An asparagine at the end of a helix marks the site on the target, a bacterial DUF4160 domain-containing protein. Flanked by glutamates, it is met by both chains of the starting antibody Fv.

The target sequence is: MPTISMFYGILILMFFRDNRQHHLPHIHVRYQGEEAAIAIEDGSILGGRIPPKQLKLVQAWIEIHKEALITNWELAVNGEEPFRIPPLQ

The starting design is: VH: EVQLVESGGGLVQPGGSLRLSCAASGFSRYMSTTHWVRQAPGKGLEWVAYILMRISKTSYADSVKGRFTISADTSKNTAYLQMNSLRAEDTAVYYCARKSDGTGPAFAYWGQGTLVTVSS VL: DIQMTQSPSSLSASVGDRVTITCRASQSIGDNLAWYQQKPGKAPKLLIYSADDLDSGVPSRFSGSRSGTDFTLTISSLQPEDFATYYCQQSDKRPWTFGQGTKVEIK

Structure prediction before any mutation:
Amino acid sequence: MPTISMFYGILILMFFRDNRQHHLPHIHVRYQGEEAAIAIEDGSILGGRIPPKQLKLVQAWIEIHKEALITNWELAVNGEEPFRIPPLQ
Amino acid sequence: EVQLVESGGGLVQPGGSLRLSCAASGFSRYMSTTHWVRQAPGKGLEWVAYILMRISKTSYADSVKGRFTISADTSKNTAYLQMNSLRAEDTAVYYCARKSDGTGPAFAYWGQGTLVTVSS
Amino acid sequence: DIQMTQSPSSLSASVGDRVTITCRASQSIGDNLAWYQQKPGKAPKLLIYSADDLDSGVPSRFSGSRSGTDFTLTISSLQPEDFATYYCQQSDKRPWTFGQGTKVEIK
């Protein structure tokens, strides 16, 4: 399960082979026992939930690193290991 | 509308070289990876190679490693397959294909194919 | 490599028949299975992705299902335009491998 970043207790993971309801390019986010799938393109929640403050932090991080996230998504879809992305600062 | 167009197929002697092109248009930024899939006459389908154009990342099937090189011109959204040291078993229709951001890893888009014949 | 075994290799059926083609993966691939239709002289056309999701524009007479590592393509009422060879393909791990194909002939 590739972890691609971590910041402020938030774990960011990218893997493609989840349930069929998450067909859009996305990341998985874990925080204190909660988990959400979040779309890379617009930061919308595709499933699950995390607290609003953490969601805002993840959404900001997505916008900063969108090109890297797109590249990682293509790597994952093609069975390659995604690379680590710098944490939100 | 999305489109993939192969070109460059032809007849070549064993040991020879040939370069195929795959021009792409209308794809989203999540769909920049171009795959090559080939089909020998009367046979099934075999994945050959891909290039992820965003970072020039390549991967090859074992059967073509060291002989085939895939490259891209991102400004033209075109991938190239340089085939060297060709063998009779490389004879096939070569398709370029791309995955969709909606269908995941399935090959949603295919070109028409270009025939490569390796024969004395 | 993950081997994909299709059956039958060929079949003949009448217009209106229910047709079933099966595909078995040599190891678990989850739902990462696609079905393609290929007519002579043409590129493969995606029918079904993720085991049971119809691609856009594919007629509803086509359906897919999974039981463990066994996958099924069903054509509920065969039409004359369904004459083709059908391939399954695992999309889970490189190299992405295809079944050997099933040729469907219309009587």

Every statement about binding here rests on a prediction for a modelled interface, so neither structures nor outcomes are measured. Numbering is sequential along each chain, with no antibody scheme. Binder residues are marked heavy-chain or light-chain, and unmarked residues are the target's.

The first variant pairs heavy-chain G102A, at a glycine grazing H23, with light-chain Y49R, at a framework tyrosine resting against that histidine. Predicted binding is about the same, and the start remains the running best. The alanine still only grazes H23 and the arginine finds no lasting partner, suggesting that the tyrosine's contact is dispensable.

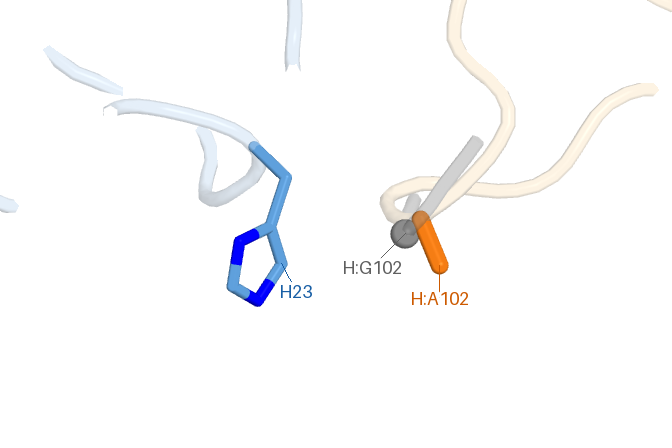
Heavy-chain G102A near H23, with the old side chain gray, the new one orange and target residues blue. Here and below, any dashes link polar atoms that lie close in one sampled model; a bond that most other predictions lack is treated as absent in the text.

Heavy-chain K99Q replaces a CDR-H3 lysine that hydrogen-bonds to N78 and the V77 backbone. The mutation is expected to help and is carried forward. Glutamine keeps the N78 bond, while heavy-chain Y30 gains contact with K66 and heavy-chain P105 with V77. A neutral amide may satisfy N78 without the cost of burying a charge.

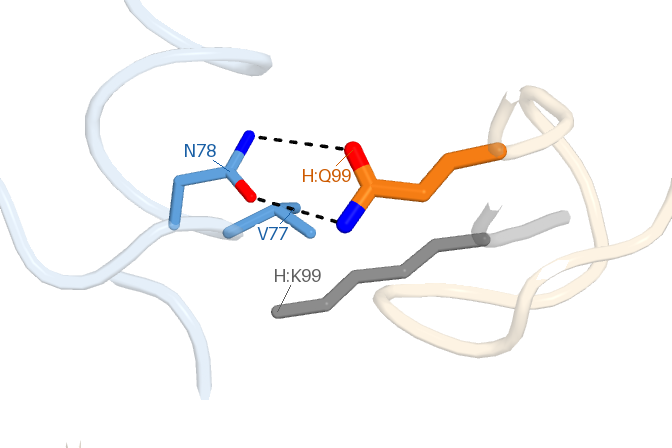
Heavy-chain K99Q with V77 and N78.

Heavy-chain R54N and Q99S come with light-chain R94A. The heavy-chain arginine pairs with E67 and E74 and bonds to T71, the glutamine bonds to N78, and the light-chain arginine holds E80 and the N78 backbone. This is a far poorer predicted binder. None of the replacements keeps a steady contact, and heavy-chain H35 loses its N78 bond. The depleted polar network probably explains the decline, though no single mutation can be blamed.

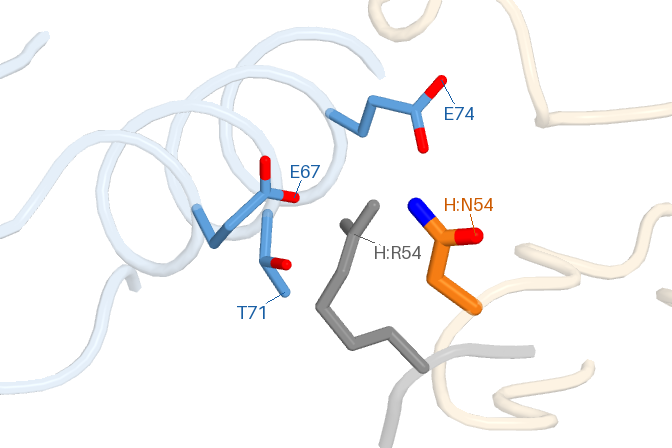
Heavy-chain R54N with E67, T71 and E74.

The same arginines change in heavy-chain R54S and light-chain R94K, alongside light-chain D31E at an aspartate lying against R20. The predicted effect is neutral, so the running best stands. Serine bonds to T71, lysine still pairs with E80, and glutamate brushes D18 and R20. The salt bridges of heavy-chain R54 thus appear expendable here.

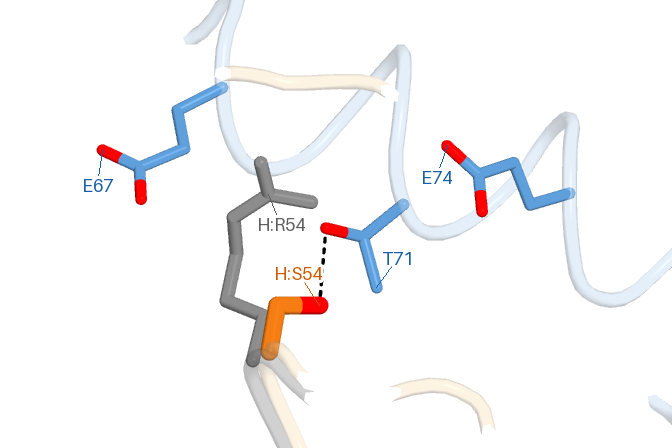
Heavy-chain R54S with E67, T71 and E74.

In CDR-L2, light-chain S50D and D53L alter a serine skimming R20 and H23 and an aspartate that pairs with R20 and bonds to H23. Expected binding hardly moves, and neither is kept. The new aspartate makes a backbone hydrogen bond with R20, perhaps offsetting the polar contacts that leucine cannot make.

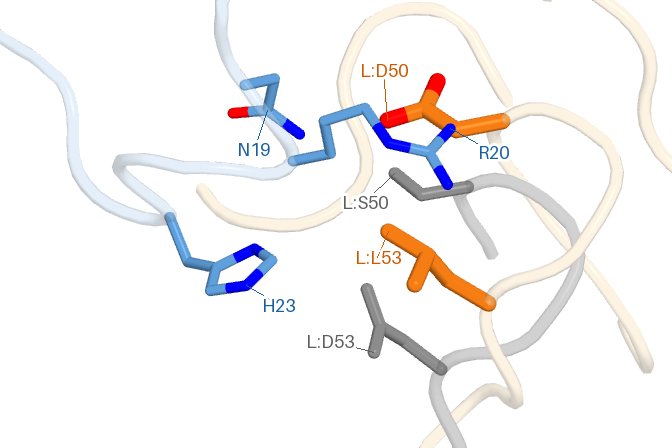
Light-chain S50D and D53L with N19, R20 and H23.

Heavy-chain R54V and Q99N and light-chain S50T replace, respectively, the arginine at E67, T71 and E74, the glutamine at N78, and the serine near R20 and H23. The variant is expected to be a much weaker binder. Threonine settles against R20 and H23, but valine disengages and asparagine loses the N78 bond. Since the arginine has already proved replaceable, the shortened amide is a plausible cause, although it is not isolated.

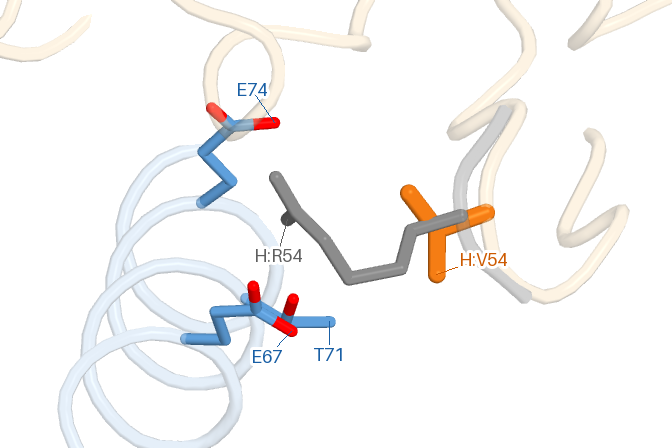
Heavy-chain R54V with E67, T71 and E74.

Heavy-chain T33R changes a CDR-H1 threonine hydrogen-bonded to E74, while light-chain S50H and D53G change the pair facing R20 and H23. The predicted effect is strongly negative. Arginine reaches N78 and E80, histidine engages R20 and glycine makes no stable contact, while the antibody shifts and heavy-chain H35 loses its N78 bond. The long arginine may not fit the original arrangement.

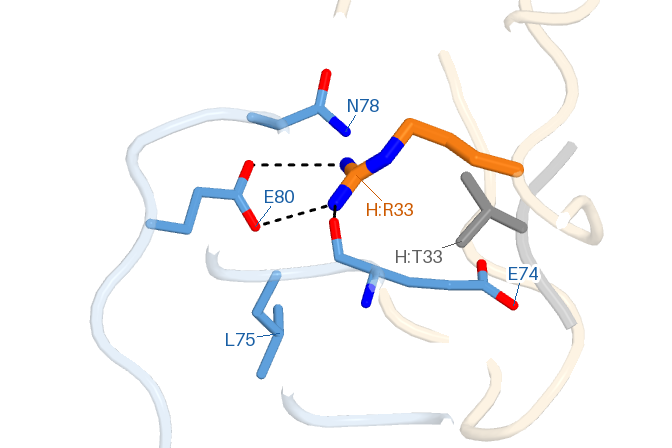
Heavy-chain T33R with E74, L75, N78 and E80.

Heavy-chain P105L, alone, replaces a CDR-H3 proline seated on F16 and V77. It is expected to hurt greatly. Leucine touches the same residues, so the contacts do not explain the loss; proline's compact ring may be needed to shape the loop.

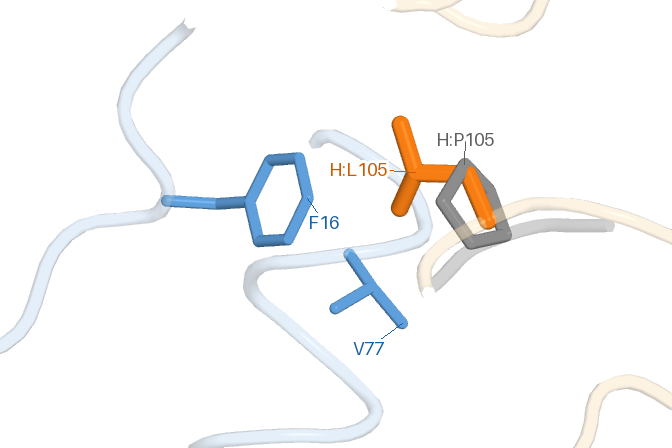
Heavy-chain P105L with F16 and V77.

Light-chain S50T and D52F alter the serine loosely facing R20 and H23 and an aspartate salt-bridged to R20. The prediction is essentially unchanged, as is the running best. Both new side chains lean on R20, so packing may substitute for the ion pair.

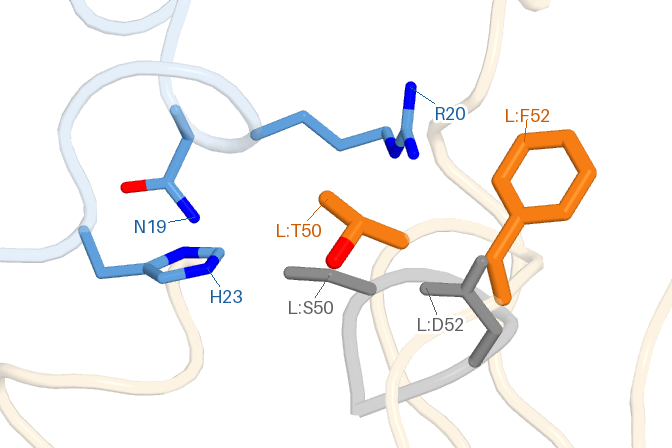
Light-chain S50T and D52F with N19, R20 and H23.

Heavy-chain G102L, at the glycine beside H23, accompanies light-chain R94K, at the arginine holding E80 and the N78 backbone. The result is a better predicted binder and becomes the running best. Leucine brushes H23 and L24, and lysine keeps only the E80 salt bridge. Farther away, heavy-chain R29 pairs with E41, though close to the like-charged K66, and heavy-chain Y30 moves from K66 and E67 to P25. This resettling may contribute, but neither mutation can be credited alone.

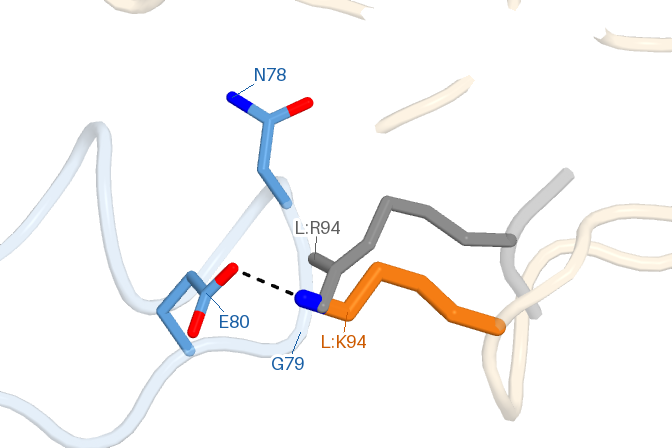
Light-chain R94K with N78, G79 and E80.

Heavy-chain R29K, R54K and D101L replace the arginine paired with E41, the arginine now at T71 and E74, and an aspartate grazing H23 and P25. They are expected neither to help nor to hurt, and are dropped. The first lysine has no stable partner, the second pairs with E67, and leucine lies against P25. Heavy-chain Y30 returns to K66 and E67, so gains and losses may cancel.

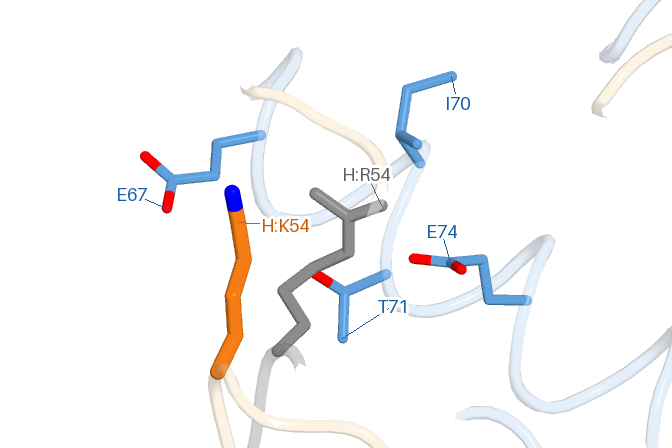
Heavy-chain R54K with E67, I70, T71 and E74.

Heavy-chain L52I changes a CDR-H2 leucine resting on E74 and L75. With it come light-chain N32A, at a residue faintly touching F16 and R17, and light-chain Y49R, at the tyrosine now just reaching H23. The predicted effect is positive, and all three join the running best. Isoleucine keeps E74, alanine grazes D18 and arginine now hydrogen-bonds to H23. Light-chain S50 also bonds to D18, and heavy-chain R29 meets I70. The added hydrogen bonds may explain this shared gain.

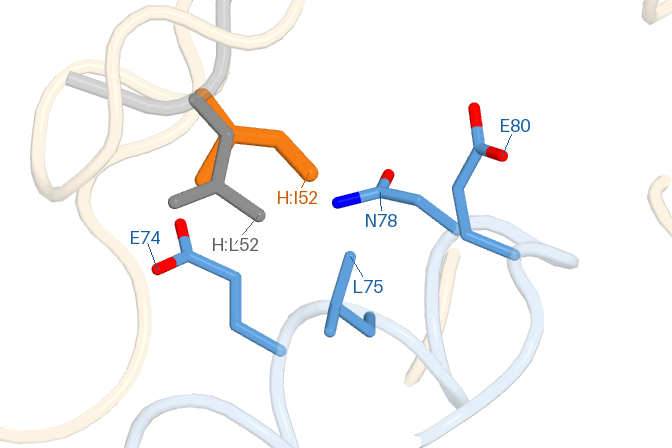
Heavy-chain L52I with E74, L75, N78 and E80.

Heavy-chain M31S exchanges a CDR-H1 methionine that lies across E74 and V77. A much weaker binder is expected. Serine scarcely reaches E74, heavy-chain Y30 leaves I40 and W73, and heavy-chain R29 no longer rests on E41. The methionine probably both covers the helix and braces its own loop.

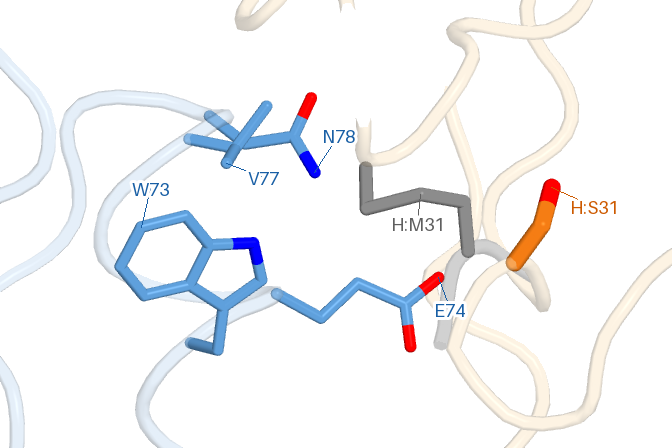
Heavy-chain M31S with W73, E74, V77 and N78.

Heavy-chain R29N replaces the arginine that pairs with E41 and E67 and touches I70, near K66. The mutation is expected to hurt. Asparagine holds no contact, and heavy-chain Y30 loses I40, W73 and the E41 backbone. The arginine likely helps seat that tyrosine, although lysine is tolerated in the earlier combination.

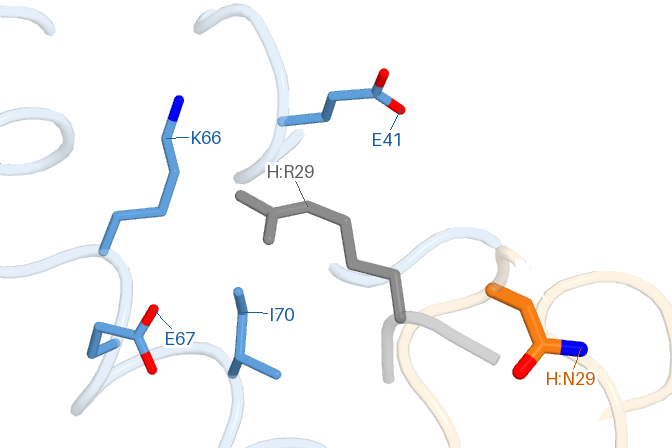
Heavy-chain R29N with E41, K66, E67 and I70.

Heavy-chain I52L and I55V alter isoleucines lying, respectively, on E74 and on T71 and L75, while light-chain L33V alters a leucine grazing D18. Predicted binding falls sharply. The restored leucine reaches L75 as the heavy-chain valine loses it, and the light-chain valine is out of contact. Heavy-chain R29 loses E41 and heavy-chain Y30 loses I40, suggesting that these conservative changes together unsettle CDR-H1.

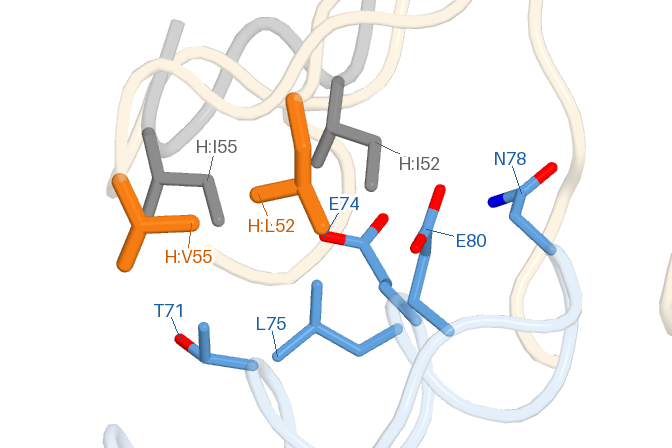
Heavy-chain I52L and I55V with T71, E74, L75, N78 and E80.

Heavy-chain Y30M, M31I and Y50K are tried together. The first tyrosine nestles among P25, I40, I70 and W73 and bonds to E41, the methionine covers E74 and V77, and the second tyrosine contacts and bonds to N78 and E80. The variant is a far poorer predicted binder. The new methionine retains only P25 and I70, and isoleucine only E74. Lysine keeps polar links to N78 and E80 without the ring's packing. Lost packing is the likely cause, though it cannot be apportioned.

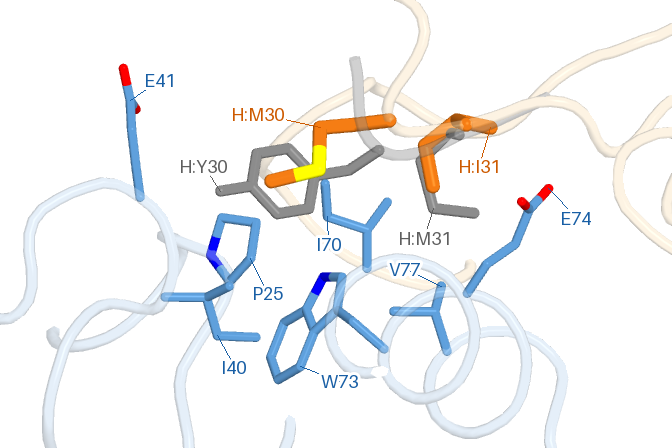
Heavy-chain Y30M and M31I with P25, I40, E41, I70, W73, E74 and V77.

Heavy-chain Y30L changes only the tyrosine held among P25, I40, E41, I70 and W73. Its predicted effect is large and negative. Leucine touches just I70, and heavy-chain R29 loses E41. Hydrophobicity alone seems insufficient in a pocket that accommodates a broad ring and a hydrogen-bonding hydroxyl.

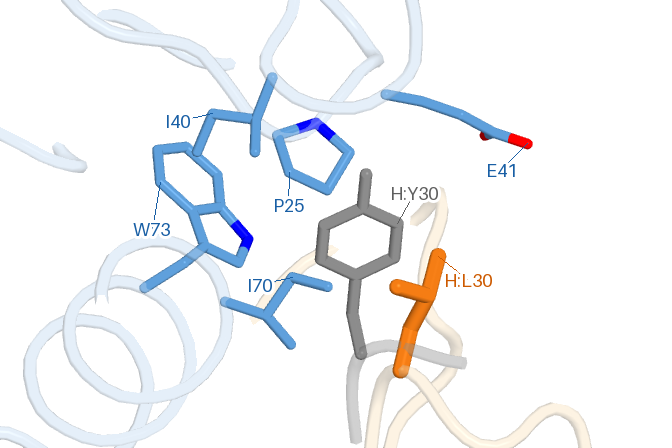
Heavy-chain Y30L with P25, I40, E41, I70 and W73.

The overall best carries heavy-chain L52I, K99Q and G102L with light-chain N32A, Y49R and R94K. It is a far better predicted binder than the start, and its interface is modelled with confidence.

Its sequence is: VH: EVQLVESGGGLVQPGGSLRLSCAASGFSRYMSTTHWVRQAPGKGLEWVAYIIMRISKTSYADSVKGRFTISADTSKNTAYLQMNSLRAEDTAVYYCARQSDLTGPAFAYWGQGTLVTVSS VL: DIQMTQSPSSLSASVGDRVTITCRASQSIGDALAWYQQKPGKAPKLLIRSADDLDSGVPSRFSGSRSGTDFTLTISSLQPEDFATYYCQQSDKKPWTFGQGTKVEIK

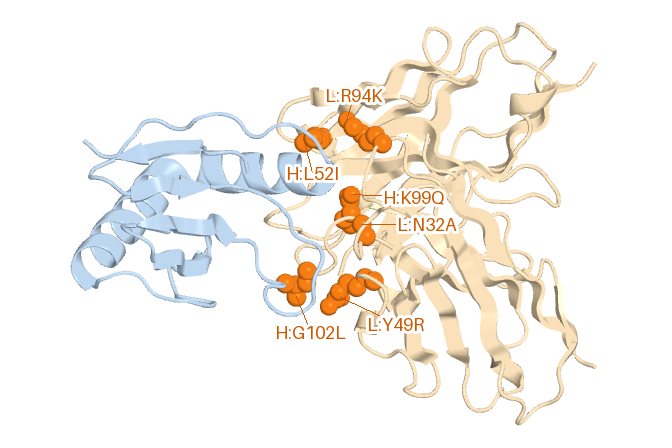
The final complex, with the target pale blue, the binder pale orange and side chains that differ from the start as orange spheres.

The predictions favor a binder anchored by CDR-H1, with the aromatic heavy-chain Y30 in the pocket by W73, the long nonpolar heavy-chain M31 over E74 and V77, and the positive heavy-chain R29 between E41 and E67. They also favor polar partners of the appropriate length: small heavy-chain S32 and T33 at E74, heavy-chain H35 and neutral heavy-chain Q99 at N78, and a cation at light-chain position 94 for E80. Heavy-chain P105 is best kept on F16 and V77, and combined mutations point less certainly to keeping heavy-chain Y50, I52 and I55. The light-chain positions facing R20 and H23 appear more permissive. The changes to avoid are those that trim the CDR-H1 anchors or replace the proline and, more tentatively, those that enlarge heavy-chain position 33 or shorten heavy-chain position 99 until it cannot bond to N78.